Client: How does an antibody grip a largely helical surface crowded with charges of both signs? My target is an Hpt domain-containing protein from Nisaea.

Target sequence: MTDGDLRQAFLALRDEFLEICRGRIGVIERNWSEITSGSDDAKNPEALEFVKREAHTIAGTSGTYGYADVSKSAKELEVLCIRLMDQGVSDMDDAQKEELAAAVTSLLEESTRMFADPEIGTVPF

Starting antibody Fv: VH: QVQLVQSGAEVKKPGASVKVSCKAFGYTFTSYLIHWVRQAPGQGLEWVGWIDPKRGRTRYAQKFQGRVTMTRDTSISTAYMELSRLRSDDTAVYYCARHDLRSPYPYFDYWGQGTMVTVSS VL: DIQMTQSPSSVSASVGDRVTIACQASQSISNYLNWYQQRPGKAPQLLIYKASTLHSGVPSRFSGSGSGTDFTLTINSLQPEDFATYYCQQIFLLPATFGGGTKLEIK

Predicted complex (target, then binder):
């Protein structure tokens, strides 16, 4: 197996990651929209759990492909979700809701930059 | 009120360069990519490239690589597209359009009014 | 590059008619398909994004459907202001490419 073969295999995996990541960001956006709508606060703990799980996976996998800004934003969102879930999601005050909004927005912005310019990642070969 | 205002029409000779401006109003300039799209008379839409105003990064369609340069001045919320070595088939209306970075699904929600660039001998 | 084939290139219709415009991608683009309306001498305006989601302020007589390679814009009960040119756009891969357009004319 040549270095050229390894590079092609890595780029194929990267492209698969990007496709799957679009879906994960979609899950975060939908659940965030549910939380901000205020239509059913009883669903907020479940919605935040989905956001946390997707953020966790994005943080780990995006780092593999050198998307450091995405990985950092996703990790910060995950950590915040864990803290809010530990205190009780129904107990979020307005400042915590603003903090969550900023963390979600940061991940959405960085992931959008990654999708628009996949070449900002790292190829080890 | 969100608005993108472009510079006026240009008439150029083959081989010249043109620089079109796009000034943004009513929103946070650095939270949106600016795309450039052109439309030849009676024809469809063709993507030229984008610029990220926050970071200055650019991406160009391959057919324009080496002839197009996109820049911005964040202090006046303005994006620029310069196209060099003009030929008659560069005659088109050039549009700027914004792309919300806070929305992971890409769409162009606001467009400039367009700048007609005519290349004739 | 992903090619977008749009049909028909033009259609003649009357106020109140139902019109269907098709758009086909040369490869799967999932739901990364947008529709724009362009009036003569004006910039395009976003109608539909993500194949089927209406942009804010777009009348409910517009609808979009499809996924993968085949997409449809439907306009129910045409109004005088709907006579324009319609473009599909894929935004799955760069360069973002547009269909050739469908000109909707009053009969």
């Amino acid at each position: 197996m040549t270095d050229g073969d390894l590079r092609q295999a890595f780029l194929a995996l990267r492209d698969e990651f990007l496709e799957i990541c679009r879906g994960r960001i979609g899950v975060i956006e939908r659940n965030w929209s549910e939380i901000t709508s205020g239509s059913d606060d009883a669903k907020n703990p479940e919605a935040l759990e989905f956001v946390k799980r997707e953020a966790h996976t994005i943080a780990g996998t995006s780092g593999t492909y050198g998307y450091a800004d995405v990985s950092k934003s996703a990790k910060e969102l995950e950590v915040l979700c864990i803290r809010l879930m530990d205190q009780g999601v129904s107990d979020m005050d307005d400042a915590q809701k603003e903090e969550l909004a900023a963390a979600v927005t940061s991940l959405l912005e960085e992931s959008t930059r990654m999708f628009a310019d996949p070449e900002i990642g790292t190829v080890p070969f | 009120q969100v608005q993108l205002v472009q510079s006026g029409a240009e008439v150029k000779k083959p081989g010249a360069s043109v620089k079109v401006s796009c000034k943004a109003f009513g929103y946070t300039f650095t939270s949106y990519l600016i795309h450039w799209v052109r439309q030849a008379p009676g024809q469809g839409l063709e993507w030229v490239g984008w610029i990220d105003p926050k970071r200055g990064r650019t991406r160009y369609a391959q057919k324009f690589q080496g002839r197009v340069t996109m820049t911005r001045d964040t202090s006046i919320s303005t994006a620029y597209m310069e196209l060099s070595r003009l030929r008659s088939d560069d005659t088109a209306v050039y549009y700027c359009a914004r792309h919300d970075l806070r929305s992971p699904y890409p769409y162009f929600d606001y467009w400039g009014q367009g700048t007609m660039v005519t290349v004739s001998s | 590059d992903i090619q977008m084939t749009q049909s028909p290139s033009s259609v003649s219709a009357s106020v109140g008619d139902r019109v269907t415009i098709a758009c086909q991608a040369s490869q799967s683009i999932s739901n990364y398909l947008n529709w724009y309306q362009q009036r003569p001498g004006k910039a395009p305006q976003l109608l539909i994004y993500k194949a089927s989601t209406l942009h804010s302020g777009v009348p409910s007589r517009f609808s979009g459907s499809g996924s993968g390679t085949d997409f449809t814009l439907t306009i129910n009960s045409l109004q005088p202001e709907d006579f324009a040119t319609y473009y599909c756009q894929q935004i799955f891969l760069l360069p973002a490419t547009f269909g050739g357009g469908t000109k909707l004319e009053i009969k």

Consultant: Charged groups give up water when buried, so they generally need partners in return, while nonpolar surfaces need a close fit. Every structure and binding change here is computed from modelled interfaces, with nothing measured. H: and L: mark the binder's heavy and light chains, target residues have no prefix, and numbering runs sequentially along each chain.

Client: What does H:L101P, in CDR-H3, do?

Consultant: The modelled interface deteriorates sharply. Leucine lies against E109, T112 and R113 and makes a backbone hydrogen bond to T112, whereas the mutant cannot be placed reliably. Proline restricts the backbone and lacks an amide hydrogen, which may spoil that fit.

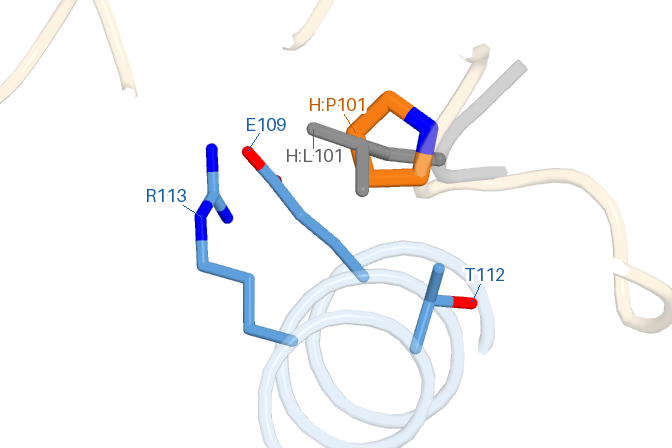
H:L101P beside E109, T112 and R113, with the old side chain gray, the new one orange and target residues blue. The close-ups each come from a single predicted structure, whose polar contacts are dashed; the text goes by what most predictions agree on, which may be fewer bonds.

Client: And L:F92Y, in CDR-L3?

Consultant: The modelled interaction gets much stronger, and this mutant becomes the parent sequence. Phenylalanine only rests against E19, while tyrosine hydrogen-bonds to it. The added hydroxyl probably gives the carboxylate a polar partner without sacrificing the ring.

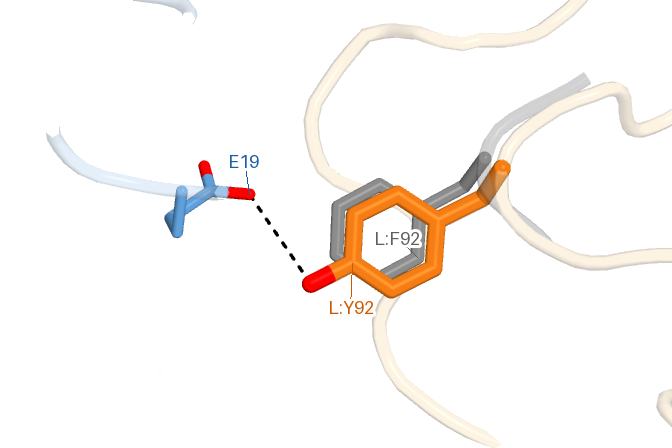
L:F92Y with target residue E19.

Client: What about H:D52Y, in CDR-H2?

Consultant: It makes the modelled interaction far weaker. Aspartate forms a salt bridge with R113, and with tyrosine no dependable binding arrangement emerges. Lost charge, added bulk or both could be responsible.

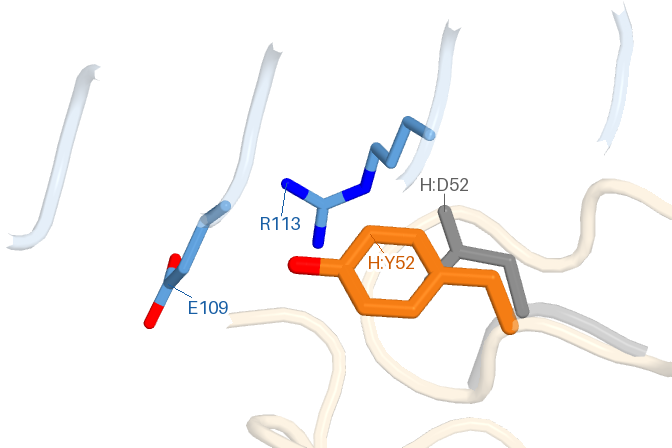
H:D52Y laid onto the parent sequence's pose, with E109 and R113.

Client: How does H:L101Q fare?

Consultant: The modelled interface deteriorates badly. In the parent sequence, leucine meets T112 and R113 and has its backbone bond to T112; the mutant's position is uncertain. Glutamine's polar amide is presumably a poor substitute for a snug hydrocarbon side chain.

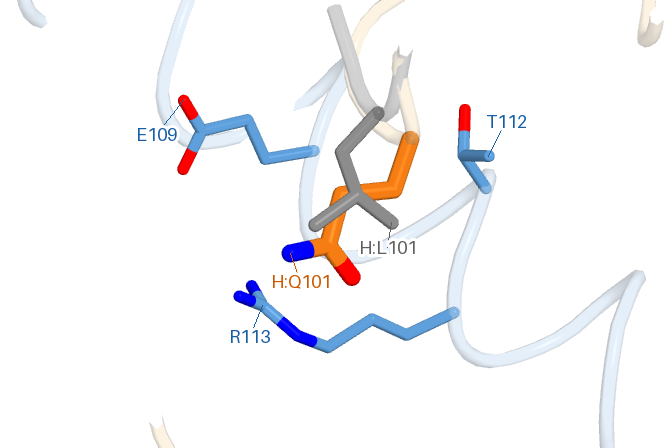
H:L101Q overlaid on the parent sequence's pose, with E109, T112 and R113.

Client: What happens with H:R57F, in CDR-H2?

Consultant: A much weaker modelled interaction results. Arginine forms a salt bridge with D117 and leans on I120, but phenylalanine finds no lasting contact. The hydrogen bond from L:Y92 to E19 also disappears. A neutral ring apparently cannot replace a positive charge beside this aspartate.

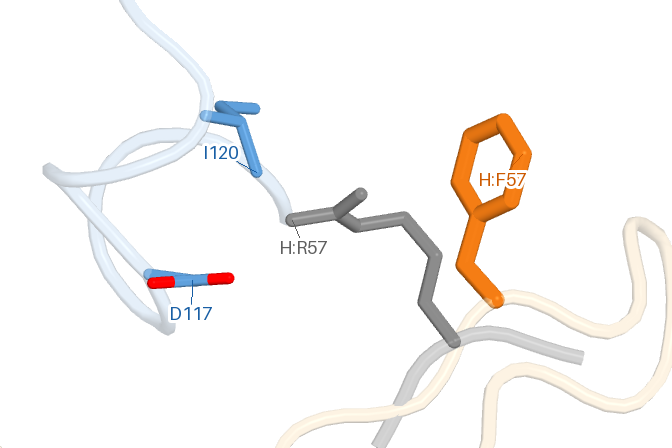
H:R57F with D117 and I120.

Client: And H:L33V, in CDR-H1?

Consultant: The modelled interface deteriorates greatly. Leucine only grazes A116, yet the valine mutant has no trustworthy placement. So light a contact does not explain the loss, though leucine might support the neighbouring loops.

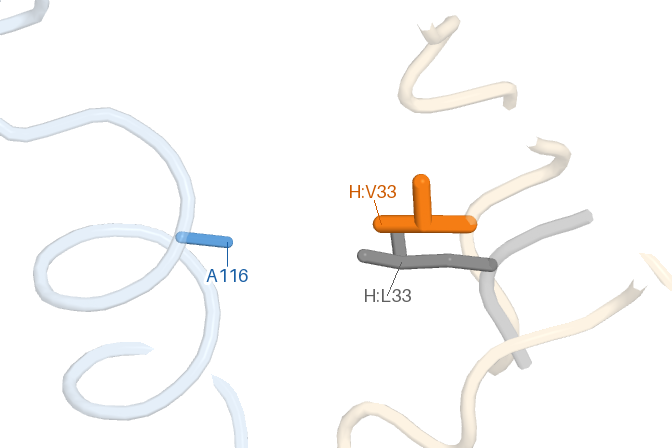
H:L33V near target residue A116.

Client: What does H:R57K give?

Consultant: The modelled interaction is essentially unchanged, and the parent sequence keeps arginine. Lysine just brushes D117, without the salt bridge or the I120 contact. Set beside phenylalanine, this suggests that a flexible, positive side chain near D117 matters more than arginine's exact contacts.

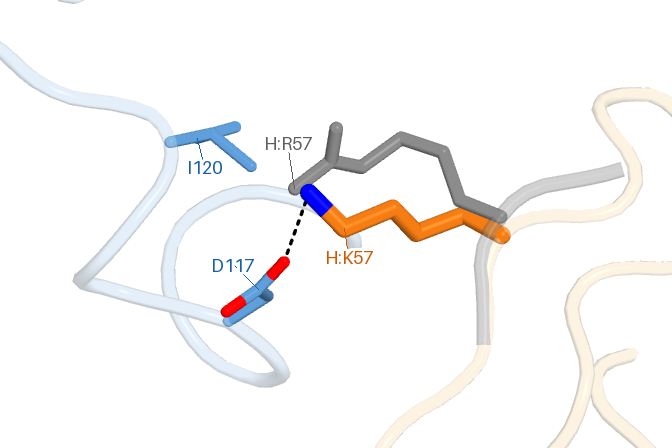
H:R57K with D117 and I120.

Client: How about L:L94P, in CDR-L3?

Consultant: The modelled interface improves, and the mutation joins L:F92Y in the parent sequence. Leucine scarcely reaches A116, whereas proline nestles against A116 and P118. Its compact ring plausibly suits this nonpolar patch and steadies the loop. Elsewhere, L:Y92 gains a backbone hydrogen bond to R22, and H:K54 no longer sits near the like charge of R113; either may contribute.

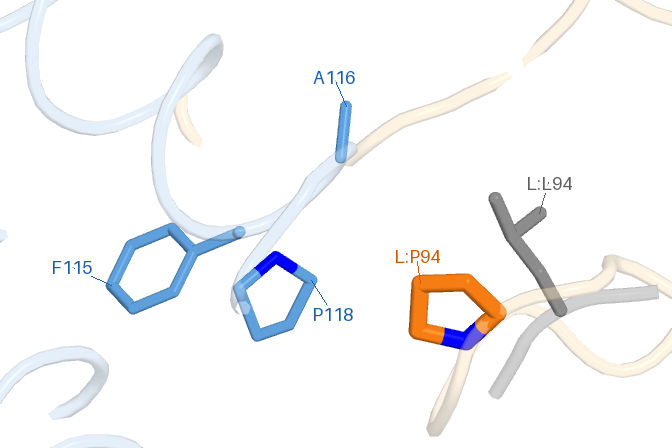
L:L94P with F115, A116 and P118.

Client: And H:R102P, in CDR-H3?

Consultant: Here the modelled interaction gets far weaker. Arginine lies along T105 and E109, while the mutant settles into no convincing arrangement. Proline removes that long side chain and may also distort the loop next to H:L101.

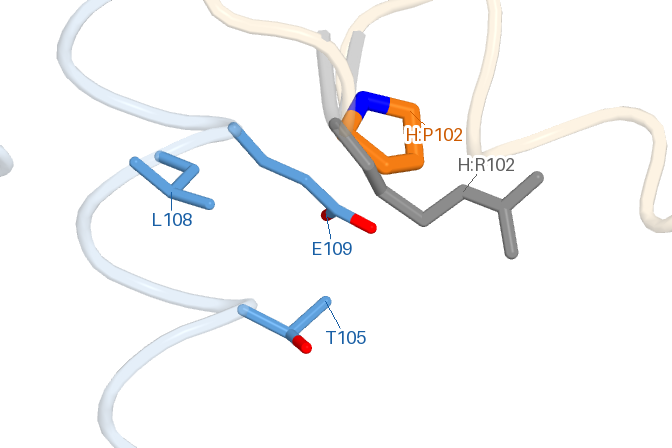
H:R102P with T105, L108 and E109.

Client: What comes of H:L101N?

Consultant: It brings a severe deterioration of the modelled interface. Leucine's fit against E109, T112 and R113, backbone bond included, gives way to an uncertain placement. Asparagine is similar in size but ends in a flat, polar amide, so size alone seems insufficient.

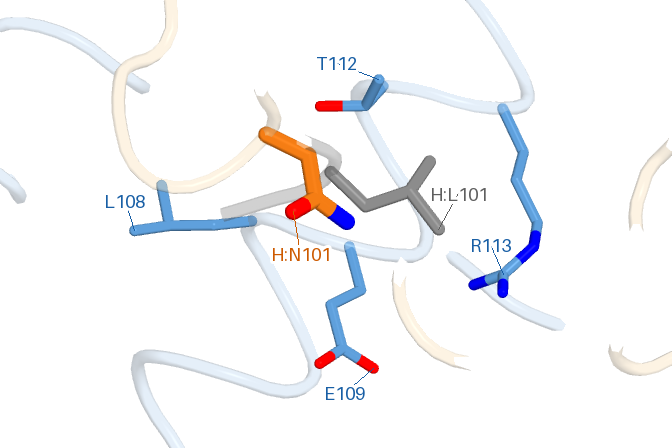
H:L101N with L108, E109, T112 and R113.

Client: What about H:R55N, in CDR-H2?

Consultant: The modelled interaction gets weaker. Arginine forms salt bridges with D69 and E110 while lying against R113, despite their shared charge. Asparagine keeps only a faint touch on R113, and H:K54 again comes close to that positive residue. Pairing with the acids appears to outweigh arginine's repulsion from R113.

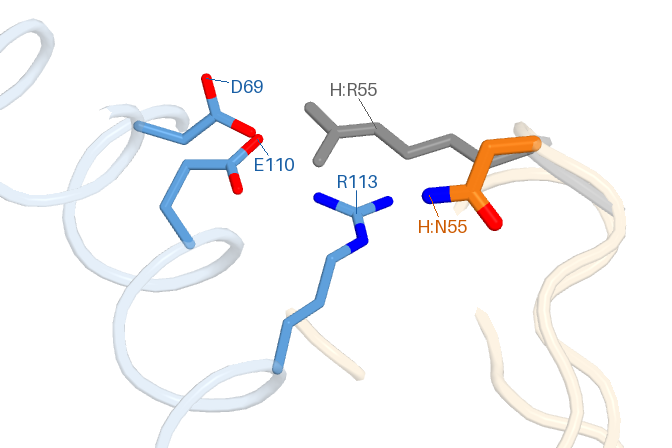
H:R55N with D69, E110 and R113.

Client: How does H:L101I compare?

Consultant: The modelled interface deteriorates steeply. Isoleucine retains the contacts with E109, T112 and R113 and the backbone bond to T112. New contacts even appear, from H:P104 to F115 and from L:Y92 to E19, but H:S103 loses its own backbone hydrogen bond to T112. Branching closer to the backbone may shift the loop, although the contacts hardly account for so large a drop.

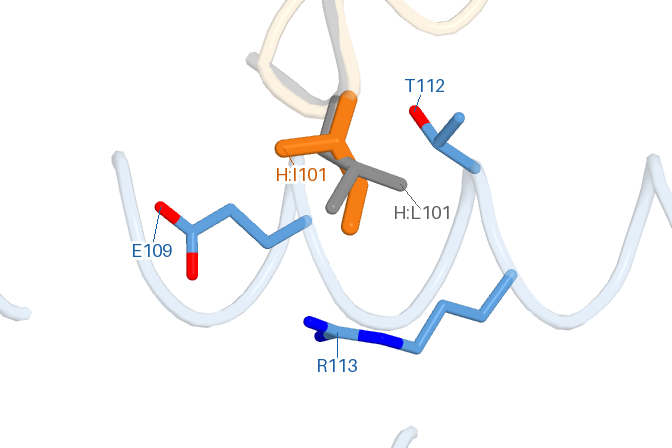
H:L101I with E109, T112 and R113.

Client: And L:I91L, in CDR-L3?

Consultant: This strengthens the modelled interaction and is carried into the parent sequence. Either side chain merely skims R22, but neighbouring L:Y92 now rests against that arginine. The benefit is probably indirect, with the altered branching helping to seat the tyrosine.

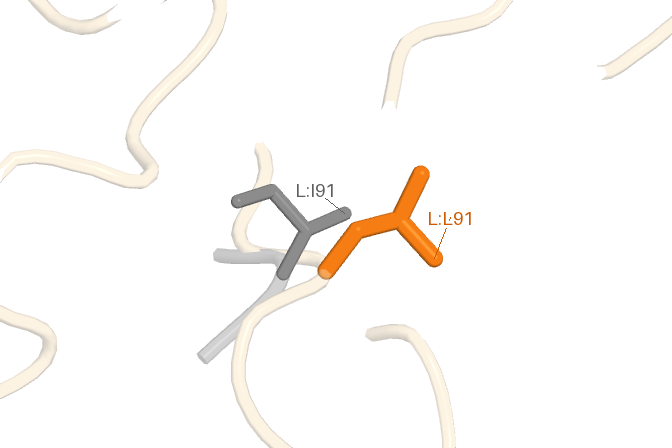
L:I91L, with no target residue close enough to be drawn.

Client: What does H:R55S do?

Consultant: The modelled interface deteriorates. Serine holds no consistent contact, so the salt bridges to D69 and E110 and the contact with R113 are gone, while H:K54 ends up near R113. As with asparagine, a short neutral side chain seems unable to stand in for arginine's reach and charge.

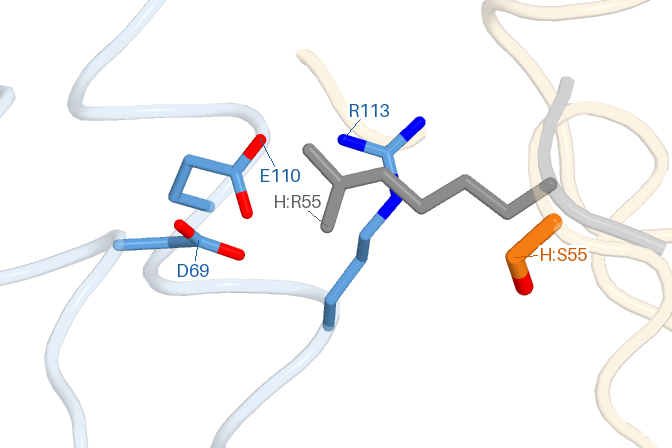
H:R55S with D69, E110 and R113.

Client: And L:Y32F, in CDR-L1?

Consultant: The modelled interaction stays about level, so tyrosine remains. Both rings lie against R22, which suggests that the aromatic surface does the work and the hydroxyl adds little here.

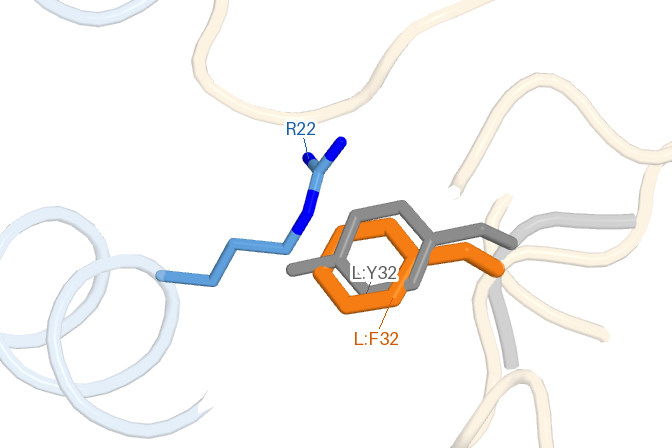
L:Y32F with target residue R22.

Client: Which design ranks highest overall?

Consultant: The one combining L:F92Y, L:L94P and L:I91L, with the heavy chain unchanged. Its modelled interface is greatly improved over the start and is predicted with confidence.

Its sequence: VH: QVQLVQSGAEVKKPGASVKVSCKAFGYTFTSYLIHWVRQAPGQGLEWVGWIDPKRGRTRYAQKFQGRVTMTRDTSISTAYMELSRLRSDDTAVYYCARHDLRSPYPYFDYWGQGTMVTVSS VL: DIQMTQSPSSVSASVGDRVTIACQASQSISNYLNWYQQRPGKAPQLLIYKASTLHSGVPSRFSGSGSGTDFTLTINSLQPEDFATYYCQQLYLPPATFGGGTKLEIK

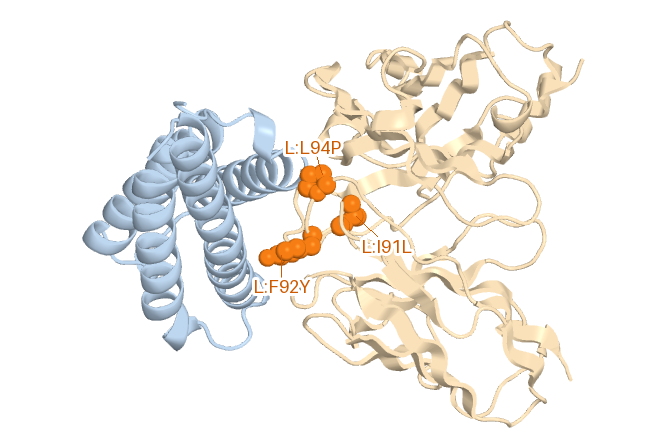
The whole final complex, with the target pale blue, the binder pale orange and side chains that differ from the start as orange spheres.

Client: So what does this target want from a binder?

Consultant: The predictions favor matched charges in CDR-H2: aspartate at H:52 for R113, arginine at H:55 for D69 and E110, and arginine or lysine at H:57 near D117. H:R59 also pairs with D117, and H:W50 covers A116 and D117, though no mutant tests either.

In CDR-H3 they favor leucine specifically at H:101, against E109, T112 and R113, with H:R102 alongside T105 and E109 and backbone hydrogen bonds linking H:L101 and H:S103 to T112.

On the light chain, they favor an aromatic ring at L:32 against R22, leucine at L:91, tyrosine at L:92 and proline at L:94 against A116 and P118. L:Y92 hydrogen-bonds to E19 when introduced but engages R22 in the final model, so its value may not rest on a single partner.

The predictions argue against proline at H:101 or H:102, amides or isoleucine at H:101, aromatic replacements for the charges at H:52 and H:57, short neutral residues at H:55, and valine at H:33. Even a conservative substitution can greatly weaken predicted binding, so shape deserves as much care as charge.